# Edits to a minibinder against a GAF domain-containing protein

The target was a GAF domain-containing protein from Bacteroidota.

Target sequence: MPDVKPTKENKAEVYETLYEYAKGLLDSSLPLITNMSNFVALLHHTFEYHWTGFYMINKEGTELVLYPFQGPVACTKIGKGKGVCGTAWERATTIVVPNVDEFPGHIACSSLSKSEIVVPLFDNKGEVVGVLDIDSAELDTFNDDDRKGLERLLSLFLDIV

Starting binder sequence: QPKYEYRIRKELDEEDGTQRYYLYKVPADEAEDIDDDDLAAAGLRPLMIISSPAGAKLPLTEADVEAIFEPRLDELN

Co-folded model of the target and the binder:
Amino acid sequence: MPDVKPTKENKAEVYETLYEYAKGLLDSSLPLITNMSNFVALLHHTFEYHWTGFYMINKEGTELVLYPFQGPVACTKIGKGKGVCGTAWERATTIVVPNVDEFPGHIACSSLSKSEIVVPLFDNKGEVVGVLDIDSAELDTFNDDDRKGLERLLSLFLDIV
Amino acid sequence: QPKYEYRIRKELDEEDGTQRYYLYKVPADEAEDIDDDDLAAAGLRPLMIISSPAGAKLPLTEADVEAIFEPRLDELN
């Protein structure tokens, strides 16, 4: 586990350390949910944000359904195109929201969330199969270092999903 | 009378070629005095940030970005 607390000035270094650790932690011979459980625990313990978790697209392709997470109780289902998570799924792109109270159509699963990043999870065919959602209790938490770091970390799931 | 105008700032990351798009809500009484390129320097917080990497298989066009933002803009007005 990294021993250095993340700041805006050292985020890229923290993400590099996490990437090396996650390469040793994730195991493509184990189930997706097992890998996701350890991965969200790693992220949540490192950054100590309000909520860190996955949603996965259901078999019907109509909703995101709650998968492993750390933090308080959350929404169990999110529709395509709805909220930050549904937008990231629909557009297949990372969404950074500096203030969730100003994001139109934000789904407020927790009143303590102030800022959010949602990163799509892709399979090896390039299709979105889910999202990683991270919420902070502080405004303006996420920047481009988070996008780059998290997208690179999620690439480790290509041989697992 | 709308209290706010919505503006898009674009930023090219010269290191990796990623095009970032920032959506802002600008007070209407200040909107005429601030160019899109100066929104960050004016201290405004974006509503949303999205990125289009240079080598993306399906790169976001400006029309795609507007389509992401435009439903949100309607909800704000």

All structures and binding outcomes described here were computed, and none was measured.

## Step 1: Lys25Arg + Leu47Ala + Ile50Ser

Lys25Arg + Leu47Ala + Ile50Ser scored far below the starting design, which remained the incumbent. On the binder's third strand, Leu47 had rested against target Glu102 and Ile50 had grazed target Thr94 and Ile95. Lys25, on the second strand, had no consistent partner. The variant could not be placed reliably on the target. Shrinking two hydrophobic side chains plausibly removed useful packing, but no single edit could be blamed.

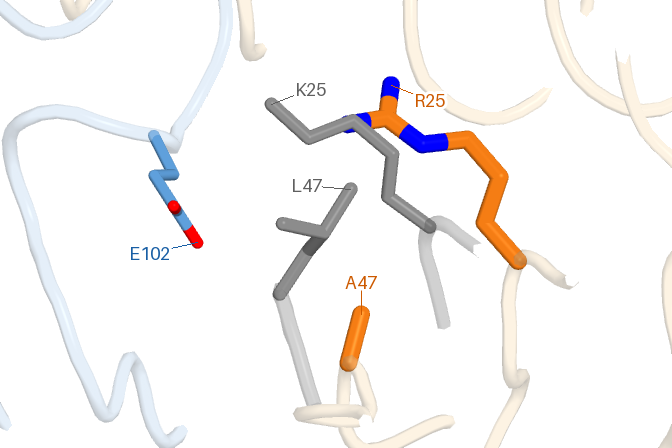
Leu47Ala and Lys25Arg overlaid on the earlier pose with target Glu102, showing old side chains in gray, new ones in orange and the target in blue. Each close-up shows one of several predicted models, with close polar atoms joined by dashes; some don't hold up in repeat predictions, and the text doesn't count them.

## Step 2: Asp16Glu

Asp16Glu left predicted affinity about the same and was not kept. In a binder loop, Asp16 had only brushed target Arg147 and Lys148. The longer glutamate formed a salt bridge with Arg147 and lay against Lys148, but also approached the target's acidic Asp144 and Glu151. Attraction and repulsion may have cancelled on this patch of mixed charge.

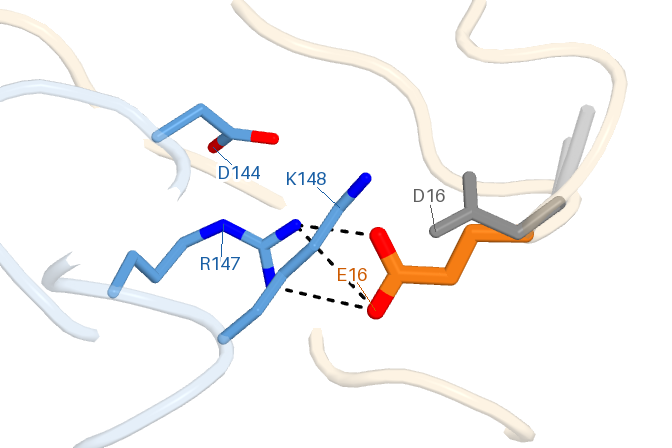
Asp16Glu with target Asp144, Arg147 and Lys148.

## Step 3: Leu47Met

Leu47Met ranked about level with the incumbent and was set aside. Methionine preserved the third strand's contact with target Glu102 and also reached Pro104. Meanwhile, binder Pro46 lost contact with target Pro98, and binder Glu75 lost its hydrogen bond to the backbone of target Gly105. A flexible hydrophobic side chain appeared to be an even trade for leucine.

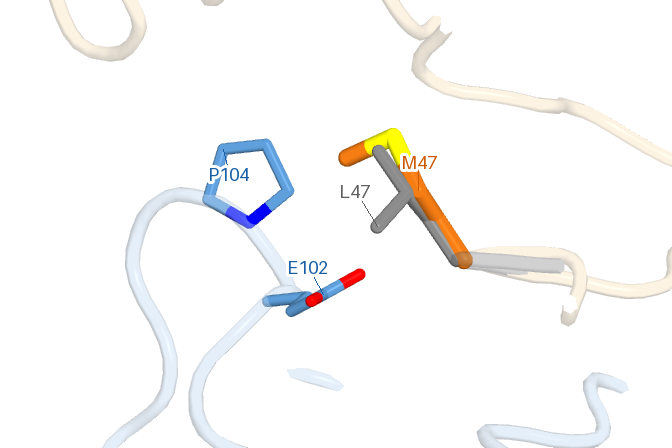
Leu47Met with target Glu102 and Pro104.

## Step 4: Asp13Arg + Asp64Ser + Ile68Val

With Asp13Arg + Asp64Ser + Ile68Val, predicted affinity was lower, and the incumbent stayed. Asp13, on the binder's first strand, had formed a salt bridge with target Lys148 while lying near target Asp144. On the binder's second helix, Ile68 had leaned on target Arg91, which Asp64 only skimmed. No dependable pose emerged for the variant. Placing arginine opposite a lysine could have been costly, as could shortening the isoleucine, but these effects were not separated.

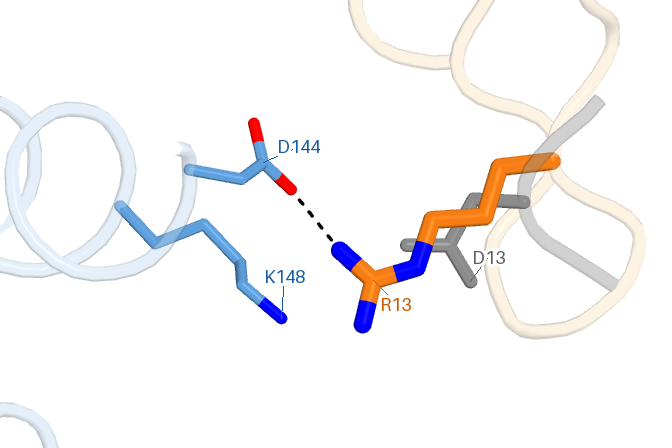
Asp13Arg with target Asp144 and Lys148.

## Step 5: Ser52Asp

Ser52Asp scored about the same as the incumbent and was not retained. Neither side chain at this binder loop position engaged the target consistently, which may explain why the added charge was tolerated. Elsewhere, binder Thr18 gained a hydrogen bond to target Arg147, without evident benefit.

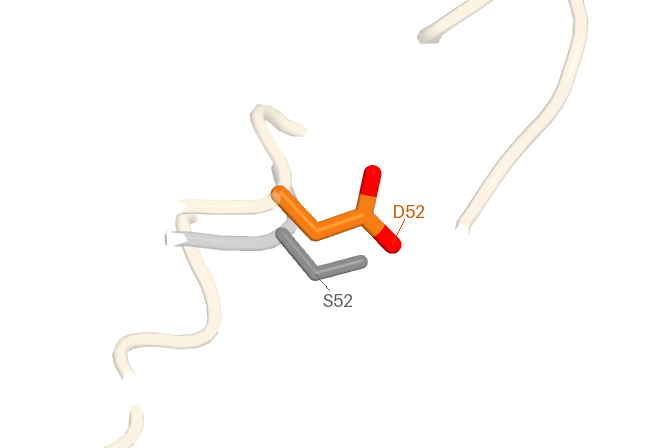
Ser52Asp, with no target residue near enough to draw.

## Step 6: Leu47Ile

After Leu47Ile, the ranking was essentially unchanged, and leucine stayed. Isoleucine met target Glu102 as leucine had, although neighboring binder Pro46 lost contact with target Pro98. Together with the methionine result, this suggested that the position accepted several hydrophobic shapes of similar size.

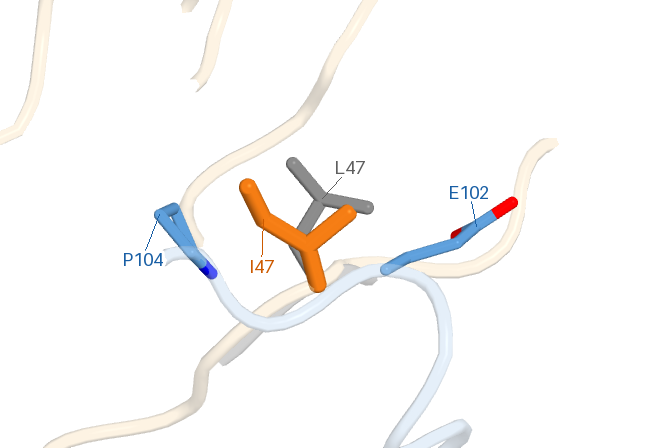
Leu47Ile with target Glu102 and Pro104.

## Step 7: Phe69Ala

Phe69Ala ranked higher and became the incumbent. Neither residue at this position on the binder's second helix made lasting contact with the target. Binder Thr18 gained a hydrogen bond to target Arg147, while binder Pro46 and Met48 parted from target Pro98 and Ile95, respectively. The backbone hydrogen bond between binder Ser51 and target Thr93 also disappeared. These contacts did not explain the gain, though removing a bulky ring may have changed how the helix settled within the binder.

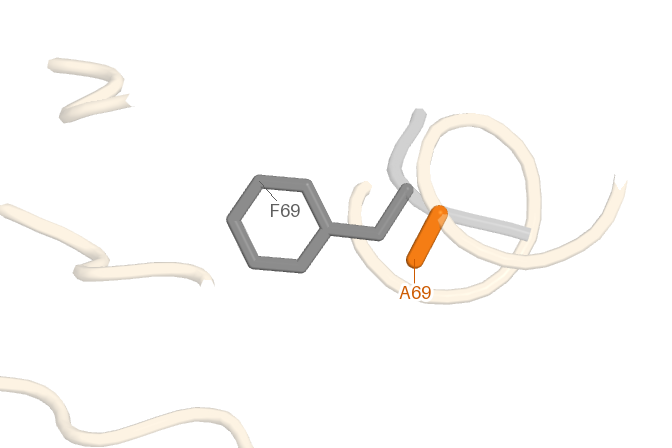
Phe69Ala, with no target residue close enough to show.

## Step 8: Leu60Asp

Predicted affinity was far lower with Leu60Asp, which was discarded. Leucine in this binder loop had rested on target Thr93, whereas aspartate found no steady partner. Binder Ile50 gained contact with target Ile95, and binder Ser51 a hydrogen bond to target Arg147. However, salt bridges were lost from binder Asp13 and Asp16 to target Arg147, and from binder Glu15 to target Lys148. Replacing a hydrophobic contact with a charge apparently disturbed the interface well beyond the edited site.

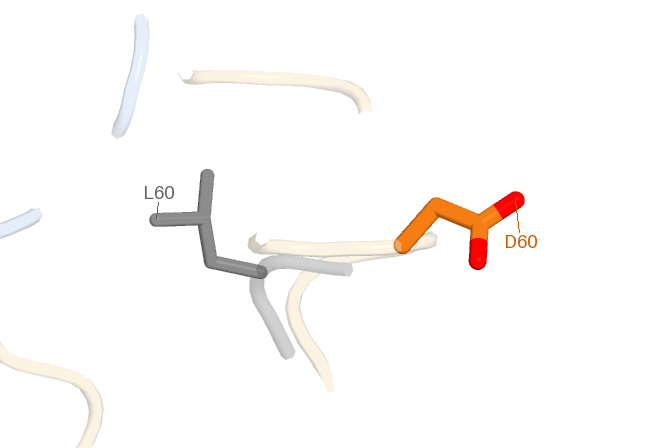
Leu60Asp, with the old binder overlaid on the new pose and no target residue near enough to draw.

## Step 9: Leu47Lys

Leu47Lys scored far below the incumbent and was dropped. Lysine kept leucine's contact with target Glu102, added a hydrogen bond to its backbone and reached target Pro104, but formed no salt bridge. Binder Arg45 lost its packing against target Asp140, as did binder Glu75 against target Pro104. Since methionine and isoleucine had been tolerated, the likely cost was partly burying a charge without pairing it.

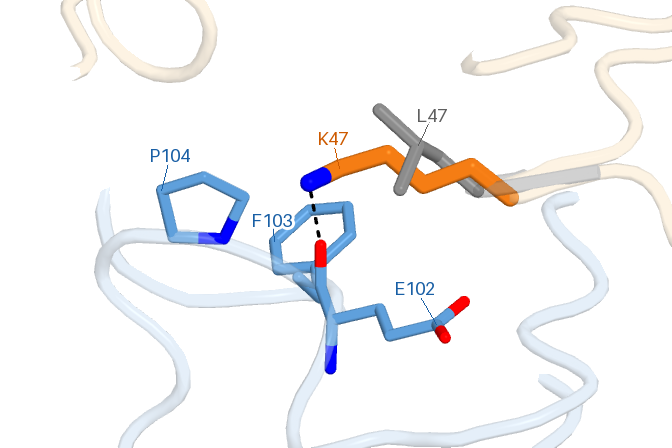
Leu47Lys with target Glu102, Phe103 and Pro104.

## Step 10: Gly55Ala

Gly55Ala scored above the incumbent and was carried forward alongside Phe69Ala. Glycine in this binder loop had made no stable contact, but the new methyl group met target Phe122. Nearby, binder Pro53 settled against target Thr93, Pro120 and Phe122. Alanine adds nonpolar surface and restricts the backbone more than glycine, so it may have helped seat the loop on this largely hydrophobic patch. Binder Arg45 and Ser51 gave up packing against target Asp140 and Arg147, respectively.

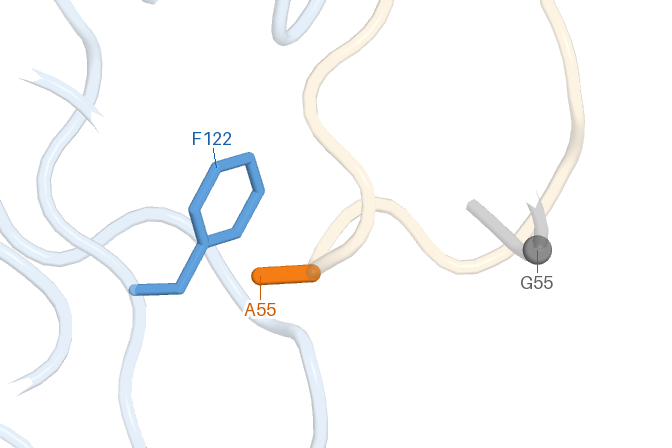
Gly55Ala with target Phe122, the old binder overlaid on the new pose.

## Step 11: Arg20Lys + Ile50Val + Leu60Ile

Arg20Lys + Ile50Val + Leu60Ile gave higher predicted affinity, and all three edits entered the incumbent. On the binder's second strand, Lys20 retained arginine's packing and salt bridge with target Asp144 but avoided its close approach to the like-charged target Arg147. Binder Val50 and Ile60 both touched target Thr93, as their predecessors had.

Elsewhere, binder Met48 regained target Ile95, binder Ile68 reached target Thr87, and binder Arg72 formed a hydrogen bond to the backbone of target Pro104. Reduced repulsion was a plausible contributor, but none of the edits was tested alone.

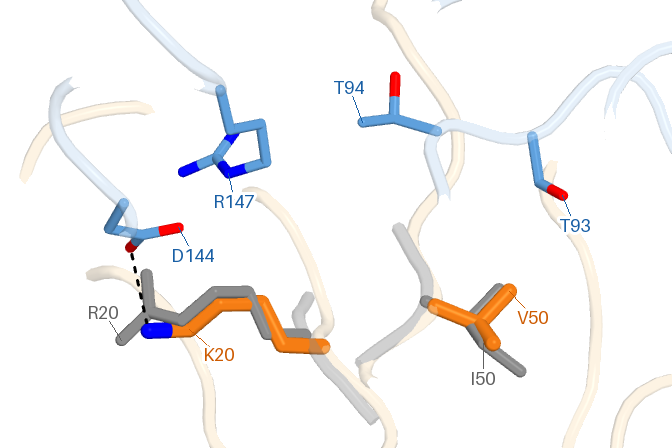
Arg20Lys and Ile50Val with target Thr93, Thr94, Asp144 and Arg147.

## Step 12: Arg45Glu + Leu47Phe + Lys57Glu

The variant carrying Arg45Glu + Leu47Phe + Lys57Glu ranked far lower and was rejected. Binder loop residues Arg45 and Lys57 had formed salt bridges with target Asp140 and Glu127, and had touched target Pro98 and Gly126, respectively. Now Glu45 faced a like charge in Asp140, and Glu57 had no regular contact. Binder Phe47 kept target Glu102 and added Phe103.

The pose shifted, bringing binder Val50 against target Ile95 and taking binder Pro53 off target Thr93, Pro120 and Phe122. The charge reversals offered a ready explanation, although a cost from the larger ring could not be excluded.

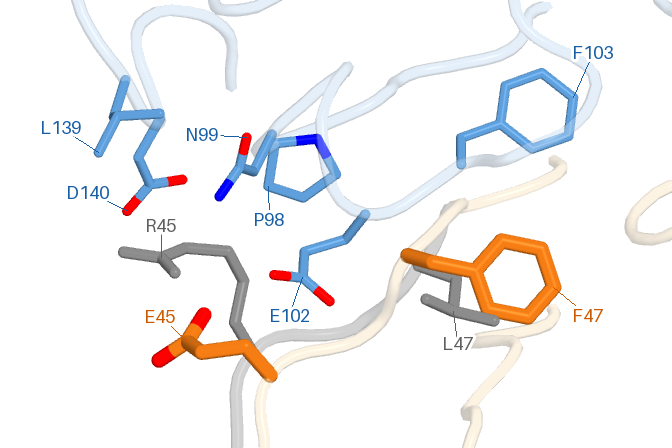
Leu47Phe and Arg45Glu with target residues including Pro98, Glu102, Phe103 and Asp140.

## Step 13: Pro53Val

Pro53Val scored far below the incumbent, so proline stayed. This binder loop residue had nestled among target Thr93, Pro120, Phe122 and Glu151, and without it the binder's placement became uncertain. Valine is nonpolar and similar in size, which suggested that proline's ring shape or its restraint on the backbone was what mattered.

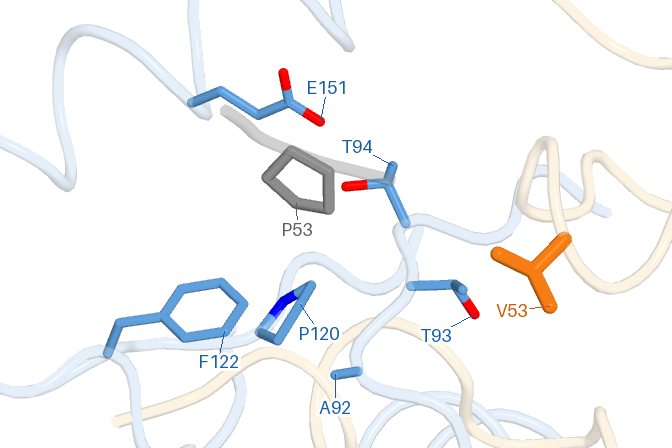
Pro53Val overlaid on the earlier pose, with target residues including Thr93, Pro120, Phe122 and Glu151.

## Step 14: Asp64Glu

Asp64Glu made little difference to predicted affinity and was not adopted. From the binder's second helix, both acids made only glancing contact with target Arg91. The extra reach produced no salt bridge, consistent with a peripheral role for this position.

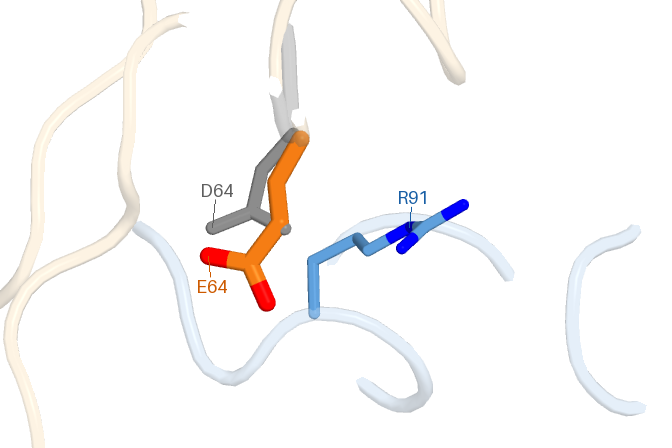
Asp64Glu with target Arg91.

## Step 15: Ile49Val

Ile49Val ranked alongside the incumbent without replacing it. On the binder's third strand, valine preserved the backbone hydrogen bond with target Val96 but lost isoleucine's packing against Val96 and Pro98. Binder Arg45 gained packing against target Asp140. The pairing of the two backbones may have mattered more here than the extra side-chain carbon.

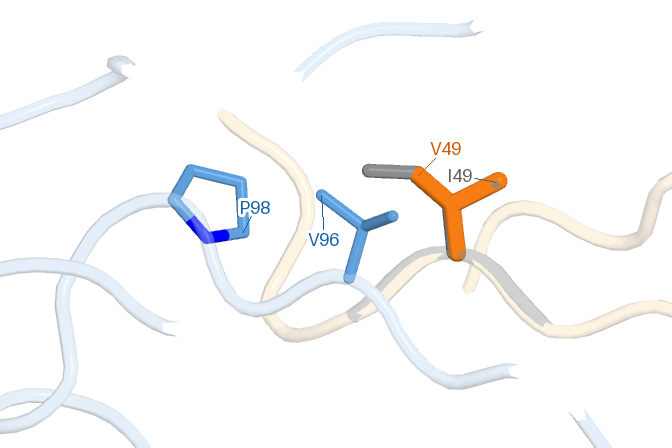
Ile49Val with target Val96 and Pro98.

## Step 16: Ile68Gln

With Ile68Gln, predicted affinity was much lower, and the incumbent stood. Isoleucine on the binder's second helix had lain against target Thr87 and Arg91. Glutamine still touched Thr87 and formed a hydrogen bond with it, but lost Arg91. Binder Arg72 also moved its hydrogen bond from the backbone of target Pro104 to that of Gly81. The new polar bond apparently could not replace hydrophobic packing, which the aliphatic part of an arginine can support.

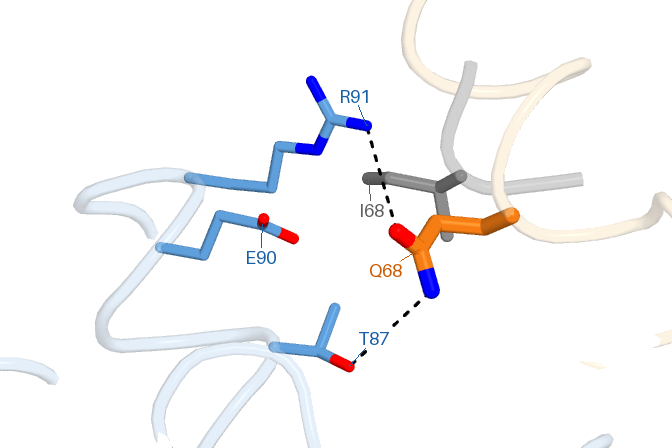
Ile68Gln with target Thr87, Glu90 and Arg91.

## Step 17: Met48Phe

Met48Phe scored on a par with the incumbent and was not kept. Methionine on the binder's third strand had touched target Ile95 and Phe103, whereas the ring touched only Phe103. Binder Val50 switched from target Thr93 to Ile95, perhaps compensating for the lost contact.

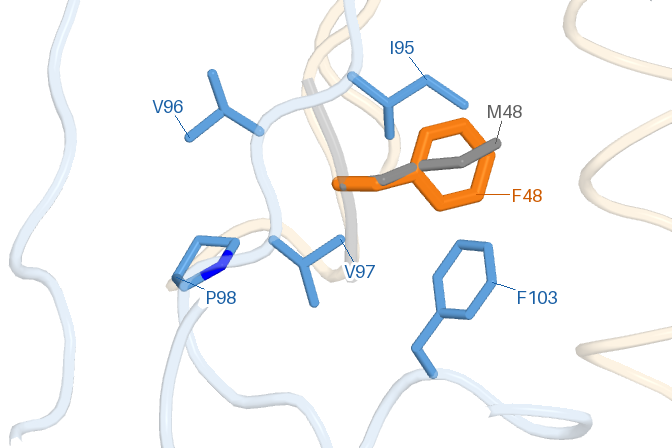
Met48Phe with target residues including Ile95 and Phe103.

## The final design

The best design was the incumbent established in step 11, carrying Arg20Lys + Ile50Val + Gly55Ala + Leu60Ile + Phe69Ala. It ranked far higher than the starting design, and its interface was predicted with confidence.

Final binder sequence: QPKYEYRIRKELDEEDGTQKYYLYKVPADEAEDIDDDDLAAAGLRPLMIVSSPAAAKLPITEADVEAIAEPRLDELN

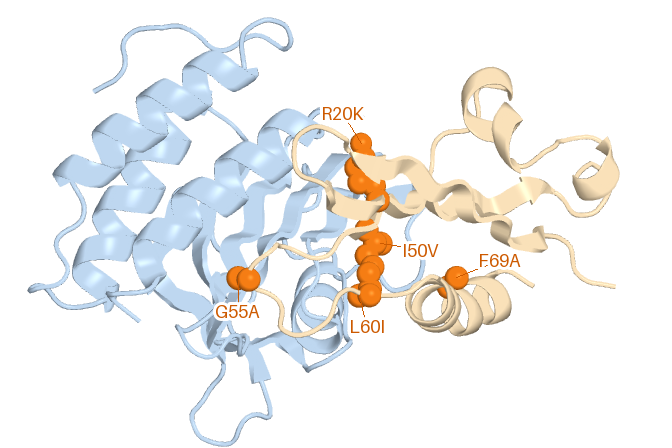
The final complex, with the target in pale blue, the binder in pale orange and side chains that differ from the start as orange spheres.

## What the predictions favored

The favored interface centered on strand pairing, with the backbones of binder Ile49 and Ser51 bonded to those of target Val96 and Thr94. Hydrophobic side chains suited this binder strand: leucine, isoleucine or methionine at 47, methionine or phenylalanine at 48, and isoleucine or valine at 49. The predictions also favored nonpolar binder residues at 60, against target Thr93, and at 68, against target Thr87 and Arg91. In the binder loop facing target Phe122, they preferred proline at 53 and alanine at 55. Binder Arg72 and Leu76 covered target Pro104, and alanine was preferred to phenylalanine at binder position 69 despite making no steady contact.

Complementary charges surrounded this core. Binder Asp13, Glu15 and Asp16 faced target Arg147 and Lys148, while binder Lys20, Arg45 and Lys57 paired with target Asp144, Asp140 and Glu127, respectively.

The clearest binder changes to avoid were lysine at 47, valine at 53, aspartate at 60 and glutamine at 68. Reversing salt-bridging charges and cutting third-strand side chains down to alanine or serine were also disfavored, though only tested in combination. Even beside polar target residues, the predictions favored keeping hydrophobic packing over exchanging it for a new hydrogen bond.